# Binder side chains on a gamma carbonic anhydrase surface: a mutation study

The binder covers a mixed surface on a gamma carbonic anhydrase family protein from Deinococcus. Strand residues Leu132, Val134 and Ile141 offer a greasy patch, with Lys139 beside it. The loop from Lys142 to Gln148 runs along one side and leads into a helix carrying Asn149 and Arg152. Leu96, Met99, Met114 and Ala117 lie in neighboring loops.

Target sequence: MPFYELAGEKPRIAKSAWIAPSADVIGKVIVHDRASVWFGAVLRGDVESLTIGEGSNVQDGAVLHSDPGFPCVLHQNVTVGHRAIIHGATLHEGSLVGMGAIMLNGSSLGKGAMLAAGALLREGQHVEDGMLAVGVPAKVIKVAPSAQNAARYQENARRYQDTCVKLDEVPEP

The binder is a 66-residue minibinder. In the starting design, Phe25 on its first helix and Leu35 in the following loop cover the greasy patch. Phe5 pairs backbone to backbone with the target's Lys142 and Ala144, and Asp17 forms a salt bridge with Arg152.

Starting binder sequence: GDHVFDVPIFEGNPYLDNTDLATAFAAALRQGFDLTDGSPENIARVEREVEAYLIRVRDRREAAAQ

A model of the two together, with the target as the first chain:
Amino acid sequence: MPFYELAGEKPRIAKSAWIAPSADVIGKVIVHDRASVWFGAVLRGDVESLTIGEGSNVQDGAVLHSDPGFPCVLHQNVTVGHRAIIHGATLHEGSLVGMGAIMLNGSSLGKGAMLAAGALLREGQHVEDGMLAVGVPAKVIKVAPSAQNAARYQENARRYQDTCVKLDEVPEP
Amino acid sequence: GDHVFDVPIFEGNPYLDNTDLATAFAAALRQGFDLTDGSPENIARVEREVEAYLIRVRDRREAAAQ
């Protein structure tokens, strides 16, 4: 079971949300409807709260944490890619963090904005709606609008809820 | 001034999404493409590289699906 109470604070998980068994969800964490948290992800709500908005996905091995004064907030239909680190940052509706990228305290992604794979978004840096930030340190570039596909992870989470079963023994050859 | 990269392969394509776009631009940067040069020649060069990457991803996923 991936849930931990800490100092009287328990995660609050919506009925339609899916949390992988190998995730760790600690303390002041709210996961809204149709959101998903994937294998090996760590959501540690021991300082400020962490909020996972409706339909958002926090992919495998991602880490969400915070510092005093910097809660972690994901709005609706946000995608946090594999092994991304979201530290005290805000992701607005439809935004995306590429795999292995890092967001530092007070940074933010506007609606539909993107942080490229492996990029570092510095403290307090904001990526304007629909733009893409790339590199270390991240620099904003303008890209024409693209389709947002958080729905794919919502569908995939339903498939896992229905068909993914942890095995107790090594399967036969 | 402000240059815009436009890679329209996504319209109506069920095998690509903005995760792929974010990955493609990161890959272009790591390959030495200049994302800050707004000259028409450079914009075209970057767009071609990003599109080529995305076409490879699309084709691979499409082949695997059927």

All structures and effects described here are computed by a structural model; they are plausible but have not been tested by measurement. Mutations are always in the binder, and each candidate is compared with the template, the best design so far.

## The N-terminal loops and the start of helix 1

Logged: p.Pro14Tyr + p.Asn18Gln + p.Phe25Met. Predicted affinity for the target: much worsened. In the template, loop residue Pro14 only grazes Arg152, Asn18 contacts Leu96 and Gln148, and Phe25 sits against Leu132, Ile141 and Val143. The model no longer places this candidate reliably, so its new contacts cannot be read. Losing the aromatic ring at 25 may contribute, but the three changes are not separated. The template stays.

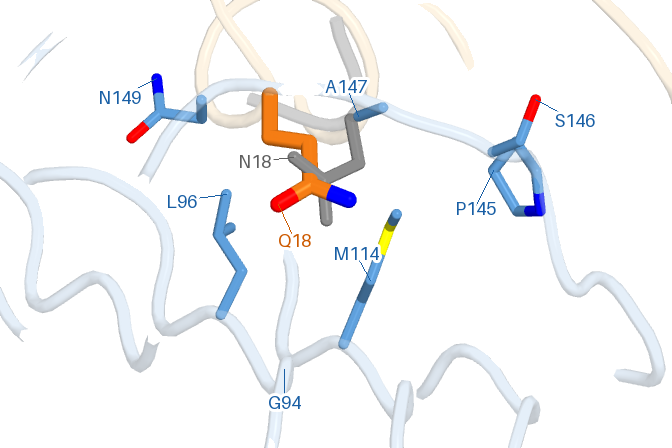
Close-up of p.Asn18Gln, old side chain gray and new one orange, with target residues including Leu96, Met114, Ala147 and Asn149 in blue. In every panel, a dashed line is a polar contact in that particular model; only those that persist from model to model count as bonds in the text.

Here is the read on p.Phe5Tyr + p.Tyr15Asp + p.Thr23Ser: probably a large loss in predicted affinity. Phe5 lies on the target's Ile141, while Tyr15 and Thr23 make only light contact, with Arg152 and with Met99 and Ala117. The binding pose again becomes unreliable. The contacts do not show which mutation is responsible, and the template is unchanged.

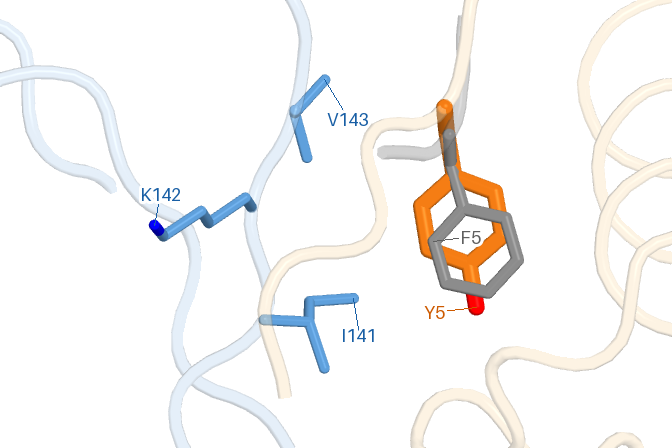
Close-up of p.Phe5Tyr with target residues Ile141, Lys142 and Val143.

As a result of p.Glu11Asp + p.Asn13Asp + p.Thr19Phe, predicted affinity toward the target is gained. Thr19, at the start of helix 1, only brushes Thr79 and Leu96; Phe19 settles against Leu96, Met99 and Asn149. A large aromatic probably suits this partly greasy spot. Asp11 still has no steady contact, and Asp13 comes just within reach of Arg152. Nearby, Asp17 gains a hydrogen bond to Asn149, and Arg61 no longer sits near the like-charged Arg152. All three mutations carry forward, without individual credit.

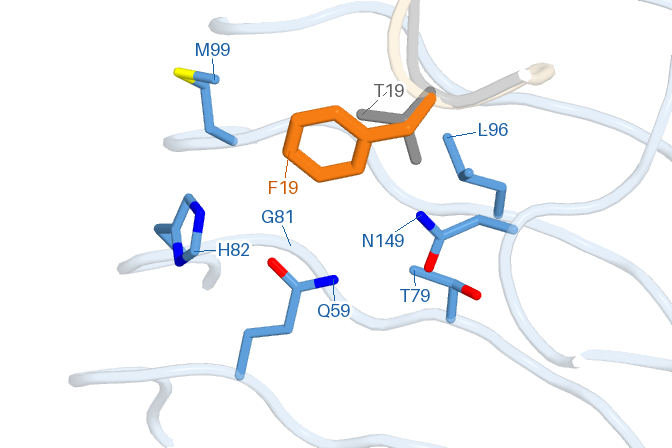
Close-up of p.Thr19Phe with target residues including Thr79, Leu96, Met99 and Asn149.

## Helix 1 over Leu96, Ala117 and Leu132

Logged: p.His3Gln + p.Asp11Val + p.Ala26Leu. Predicted affinity for the target: much worsened. His3 barely meets Lys142 and Asp11 has no steady contact, whereas Ala26 rests on the target's Ala117 from the middle of helix 1. The larger Leu26 may crowd that spot, but without a reliable pose this stays a guess. The template holds.

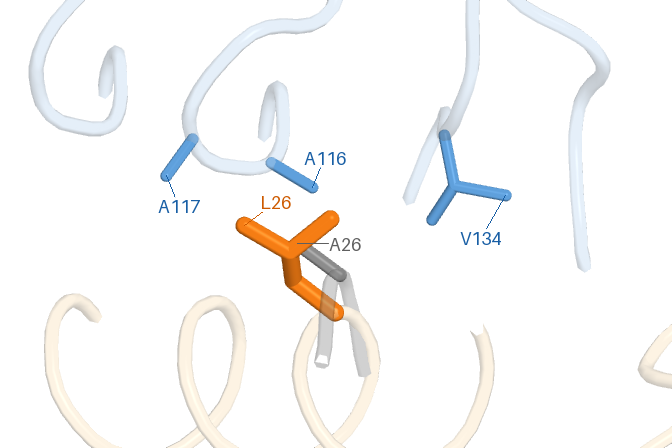
Close-up of p.Ala26Leu with target residues Ala116, Ala117 and Val134.

Here is the read on p.Asp2Pro + p.Asp13Ser + p.Phe25Leu: probably a large loss in predicted affinity. Asp2 forms a salt bridge with Lys142, which proline cannot make because it has no charge. Ser13 also gives up a negative charge near Arg152, and Leu25 replaces the ring over Leu132, Ile141 and Val143. The pose is unreliable, the shares of the three are unknown, and the template remains.

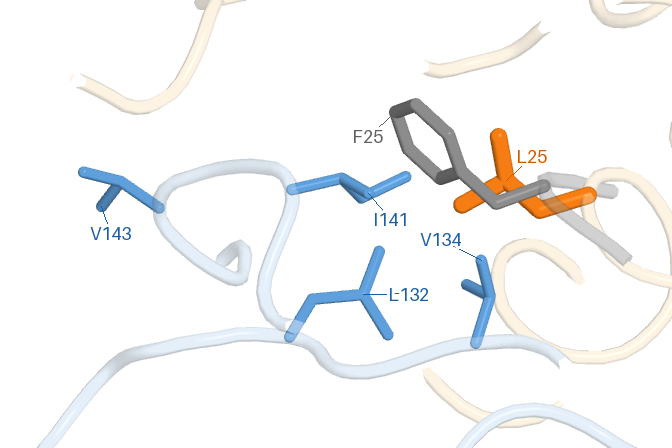
Close-up of p.Phe25Leu with target residues Leu132, Val134, Ile141 and Val143.

As a result of p.Asn18Ser + p.Leu21Asn, predicted affinity toward the target is lost by a wide margin. Asn18 touches Leu96, Met114, Ala147 and Gln148, and its side chain hydrogen-bonds to the backbone of Asn149. Leu21, one turn along the helix, covers Met114. Serine is shorter, and asparagine is polar where Leu21 meets a greasy side chain; either could hurt. No dependable pose exists to decide, and neither mutation is kept.

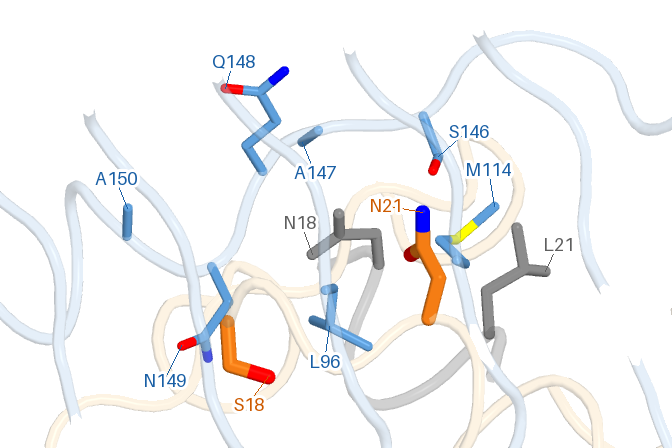
Close-up of p.Asn18Ser + p.Leu21Asn, laid onto the earlier design's pose, with target residues including Leu96, Met114, Ala147 and Asn149.

## From Phe5 to Leu35 across the strand patch

Logged: p.Phe5Tyr + p.Ala26Val + p.Leu35Tyr. Predicted affinity for the target: worsened. Tyr5 keeps the contact with Ile141 and the backbone pairing, and Val26 still rests on Ala117. The visible change is in the loop after helix 1: Leu35 covers Val134 and Ile141, while Tyr35 meets Lys139 instead. Leu29 also loses Val134. Reduced greasy cover is a likely reason, and the template stays.

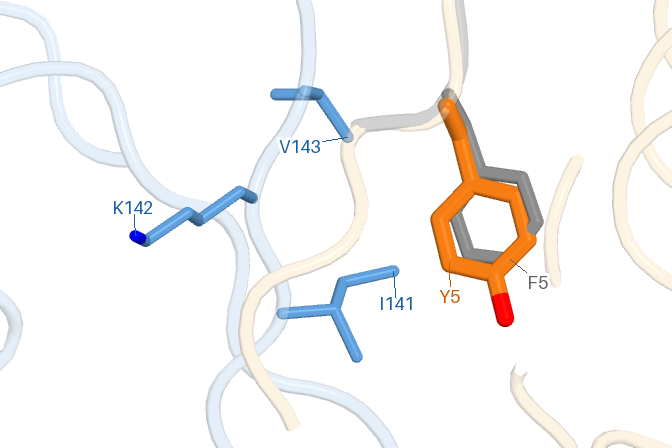
Close-up of p.Phe5Tyr with target residues Ile141, Lys142 and Val143.

Here is the read on p.Asn18Ser + p.Phe25Met + p.Leu35Gly: probably a large loss in predicted affinity. Ser18 keeps only the backbone pairing with Ala147, losing the side-chain contacts and the hydrogen bond to Asn149. Met25 retains Leu132 and Ile141 but not Val143, and Gly35 barely reaches Ile141. Smaller or less well-matched side chains probably leave the surface underfilled. The template is unchanged.

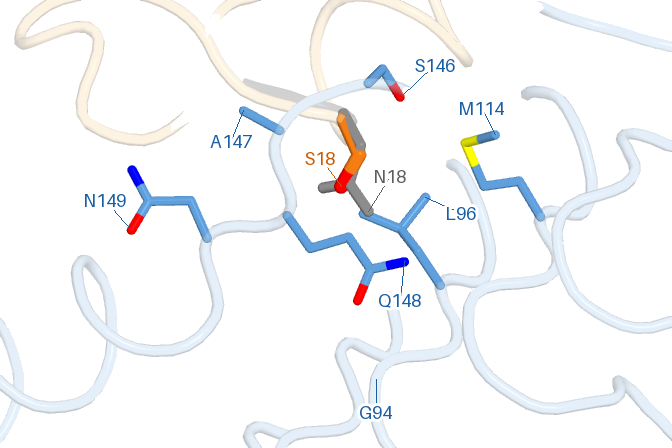
Close-up of p.Asn18Ser with target residues including Leu96, Met114, Ala147 and Asn149.

As a result of p.Asp17Ala + p.Ala22Gln + p.Ala26Gly, predicted affinity toward the target is lost by a wide margin. Asp17, just before helix 1, holds Arg152 by a salt bridge and Asn149 by a hydrogen bond; alanine can do neither through its side chain. Ala22 pairs with Ala117 through its backbone, and Ala26 rests on the same target residue. Losing the charge is a plausible cause, though the pose is unreliable and the changes came together. The template remains.

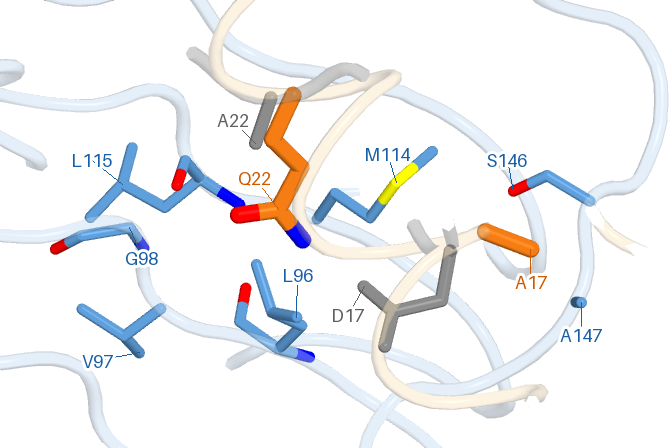
Close-up of p.Asp17Ala + p.Ala22Gln, laid onto the earlier design's pose, with target residues including Leu96, Met114, Ser146 and Ala147.

## The Lys139 to Val143 side

Logged: p.Val4Thr + p.Arg30Leu + p.Thr36Asp. Predicted affinity for the target: improved. Thr4 keeps the N-terminal loop's contact with Lys142 and Val143, and residue 30 touches nothing on the target before or after. Thr36 has no steady contact, but Asp36 forms a salt bridge with Lys139, a natural match of opposite charges. Ile9 also gains a backbone pairing with Ala147. All three mutations join the template, although Asp36 is not tested alone.

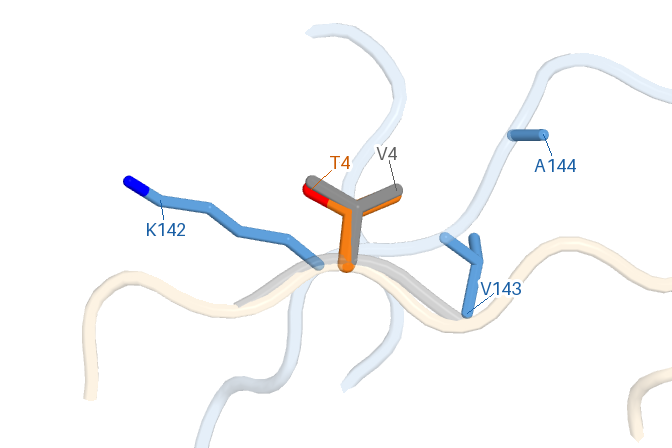
Close-up of p.Val4Thr with target residues Lys142, Val143 and Ala144.

Here is the read on p.His3Trp + p.Phe19Asn + p.Phe25Leu: probably a large loss in predicted affinity. His3 only grazes Lys142, but Phe19 covers Leu96, Met99 and Asn149, and Phe25 covers Leu132, Ile141 and Val143. Two aromatic rings vanish from the helix, a reasonable suspect. The pose is unreliable, so the contacts cannot confirm it, and the template stands.

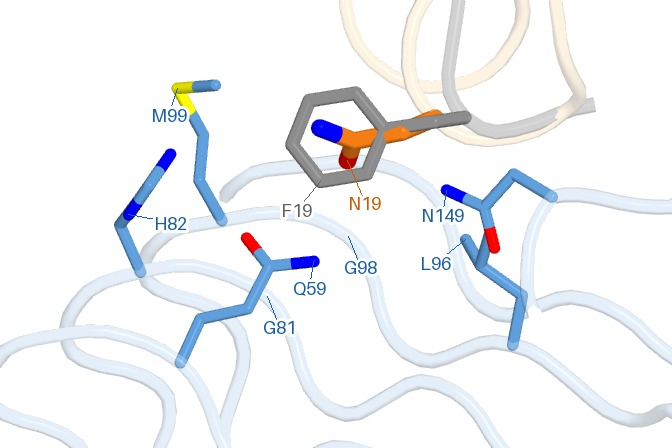
Close-up of p.Phe19Asn with target residues including Leu96, Gly98, Met99 and Asn149.

As a result of p.Thr4Lys + p.Phe5Asp + p.Leu29Tyr, predicted affinity toward the target is lost. Lys4 and Asp5 have no steady target contact, so the coverage of Lys142, Val143 and Ile141 goes, along with Phe5's backbone pairing. A charged Asp5 is a poor substitute for a ring on Ile141. Tyr29, on helix 1, keeps Val134 and adds Gly135, but its own effect is hidden here. None of the three is kept.

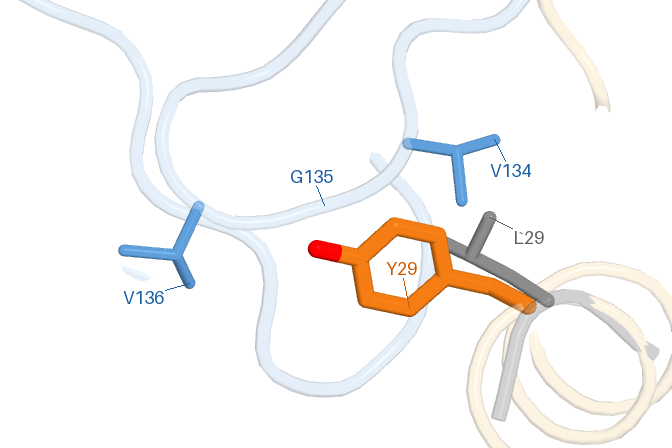
Close-up of p.Leu29Tyr with target residues Val134, Gly135 and Val136.

## The helix face at Ala117 and Val134

Logged: p.Thr23Met + p.Ala26Leu. Predicted affinity for the target: much worsened. Both new side chains still reach Ala117, yet Met23 loses its light touch on Met99. Elsewhere, Ile9 loses its pairing with Ala147, Asp13 its backbone bond to Arg152, and Asp17 its hydrogen bond to Asn149. Added bulk may shift the binder slightly, costing these distant bonds. The template stays.

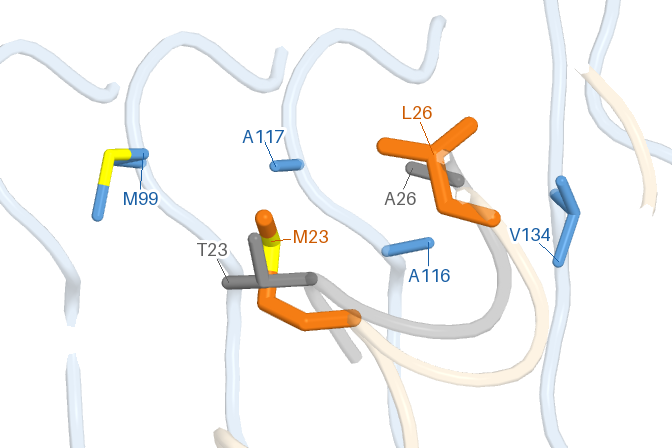
Close-up of p.Thr23Met + p.Ala26Leu with target residues Met99, Ala116, Ala117 and Val134.

Here is the read on p.Leu29Tyr + p.Phe33Ala: probably a gain in predicted affinity. Tyr29 holds Val134 and extends onto Gly135, where leucine reaches only Val134. Position 33, in the loop after the helix, touches nothing on the target either way, and Asp6 loses Ala144. The broader aromatic contact is a likely contributor, but the pair is untested separately. Both mutations carry forward.

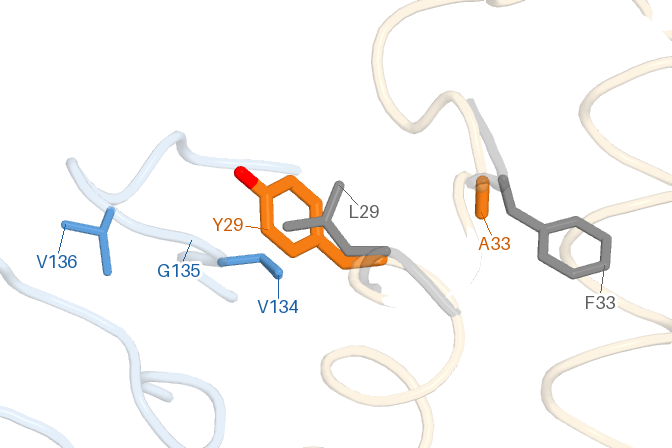
Close-up of p.Leu29Tyr + p.Phe33Ala with target residues Val134, Gly135 and Val136.

As a result of p.Phe10Met + p.Thr23Ile + p.Ala26Tyr, predicted affinity toward the target is lost by a wide margin. Met10 still makes only light contact near Ala147, Ile23 gains Met99, and Tyr26 adds Gly118 to Ala117. Against these gains, Asp2 loses its salt bridge with Lys142 and Ile9 its backbone bond to Ser146. The bulk on helix 1 may disturb the seating of the loops. The template is unchanged.

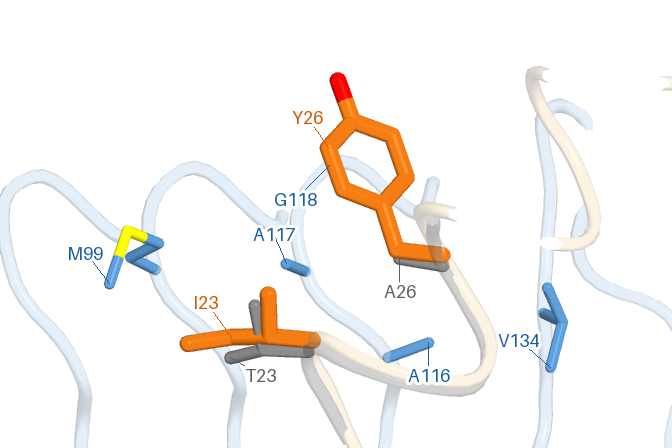
Close-up of p.Thr23Ile + p.Ala26Tyr with target residues Met99, Ala116, Ala117, Gly118 and Val134.

## Loop contacts with Ile141, Arg152 and Lys139

Logged: p.Phe5Trp + p.Tyr15Ile + p.Phe25Leu. Predicted affinity for the target: much worsened. Trp5 preserves both the Ile141 contact and the backbone pairing, and Ile15 gains a backbone bond to Arg152. Leu25, however, keeps only Leu132, losing Ile141 and Val143, and Ile9 loses its backbone bonds to Ser146 and Ala147. The smaller side chain at 25 probably covers too little. The template holds.

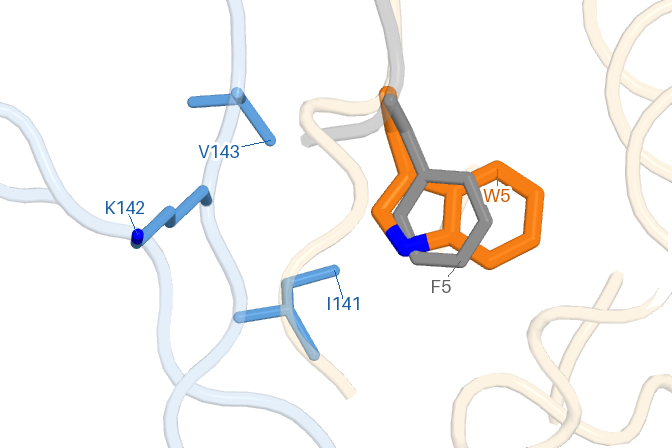
Close-up of p.Phe5Trp with target residues Ile141, Lys142 and Val143.

Here is the read on p.Asp2Gln + p.Asp17Tyr + p.Asp36Tyr: probably a large loss in predicted affinity. Three acidic residues go, and with them the salt bridges to Lys142, Arg152 and Lys139. Tyr17 still touches Arg152, and Tyr36 even gains hydrogen bonds to the backbone of Val134 and Lys139. Those contacts apparently do not repay the lost charge pairs. The template remains.

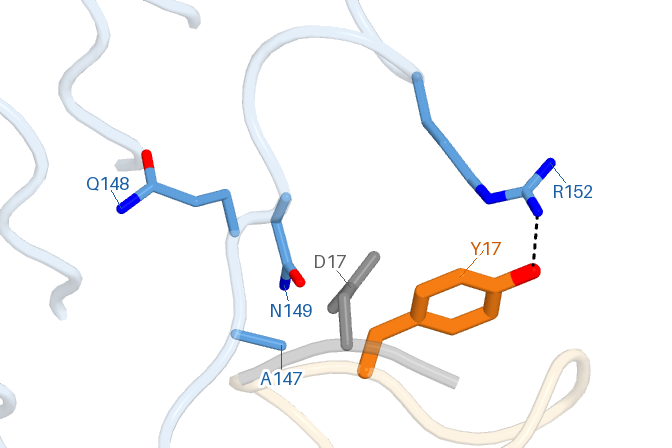
Close-up of p.Asp17Tyr with target residues Ala147, Gln148, Asn149 and Arg152.

As a result of p.Asp13Leu + p.Asp36Asn, predicted affinity toward the target is lost by a wide margin. Asn36 is close in size to aspartate but uncharged, and it barely touches Lys139. Leu13 loses the backbone bond to Arg152, and Ile9 again loses Ser146 and Ala147. Missing charge at 36 is a likely part of the cause, not a proven one. Neither mutation is kept.

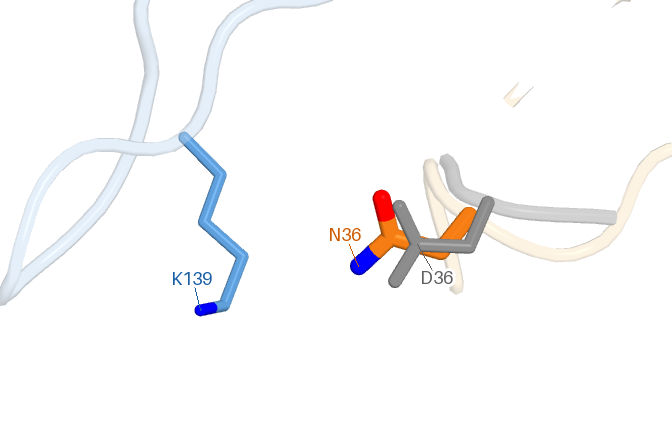
Close-up of p.Asp36Asn with target residue Lys139.

## The complete complex

The best design overall is the template carrying p.Leu29Tyr + p.Phe33Ala on top of the earlier accepted mutations. It is predicted to be far better than the starting design, with a confidently modelled interface.

Final binder sequence: GDHTFDVPIFDGDPYLDNFDLATAFAAAYLQGADLDDGSPENIARVEREVEAYLIRVRDRREAAAQ

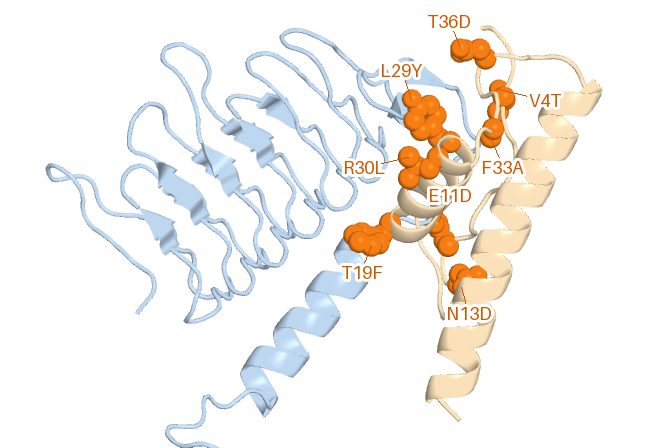
The whole final complex, target pale blue and binder pale orange, with side chains that differ from the start as orange spheres.

## What this target wants from a binder

The predictions favor aromatic cover on helix 1. Phe25 suits Leu132, Ile141 and Val143; every candidate with leucine or methionine there fares much worse, always alongside other changes. Phe19 fits Leu96 and Met99, and Tyr29 reaches Val134 and Gly135. Leu35 completes the greasy patch, where tyrosine and glycine both accompany losses.

Acidic residues belong opposite the target's basic ones: Asp2 at Lys142, Asp17 at Arg152 and Asp36 at Lys139. Neutral replacements appear only in weaker candidates. Asn18 is worth keeping for its bond to the backbone of Asn149, and Leu21 for Met114.

Position 26 favors alanine over Ala117: glycine, valine, leucine and tyrosine all come with losses. At position 5, an aromatic ring keeps the contact with Ile141 wherever the pose is readable, while aspartate loses it; phenylalanine remains the safest choice. It also seems wise to avoid extra bulk at 23 and any change that unsettles Ile9's backbone bonds to Ser146 and Ala147. Because most mutations were tried in groups, these are leanings rather than isolated effects.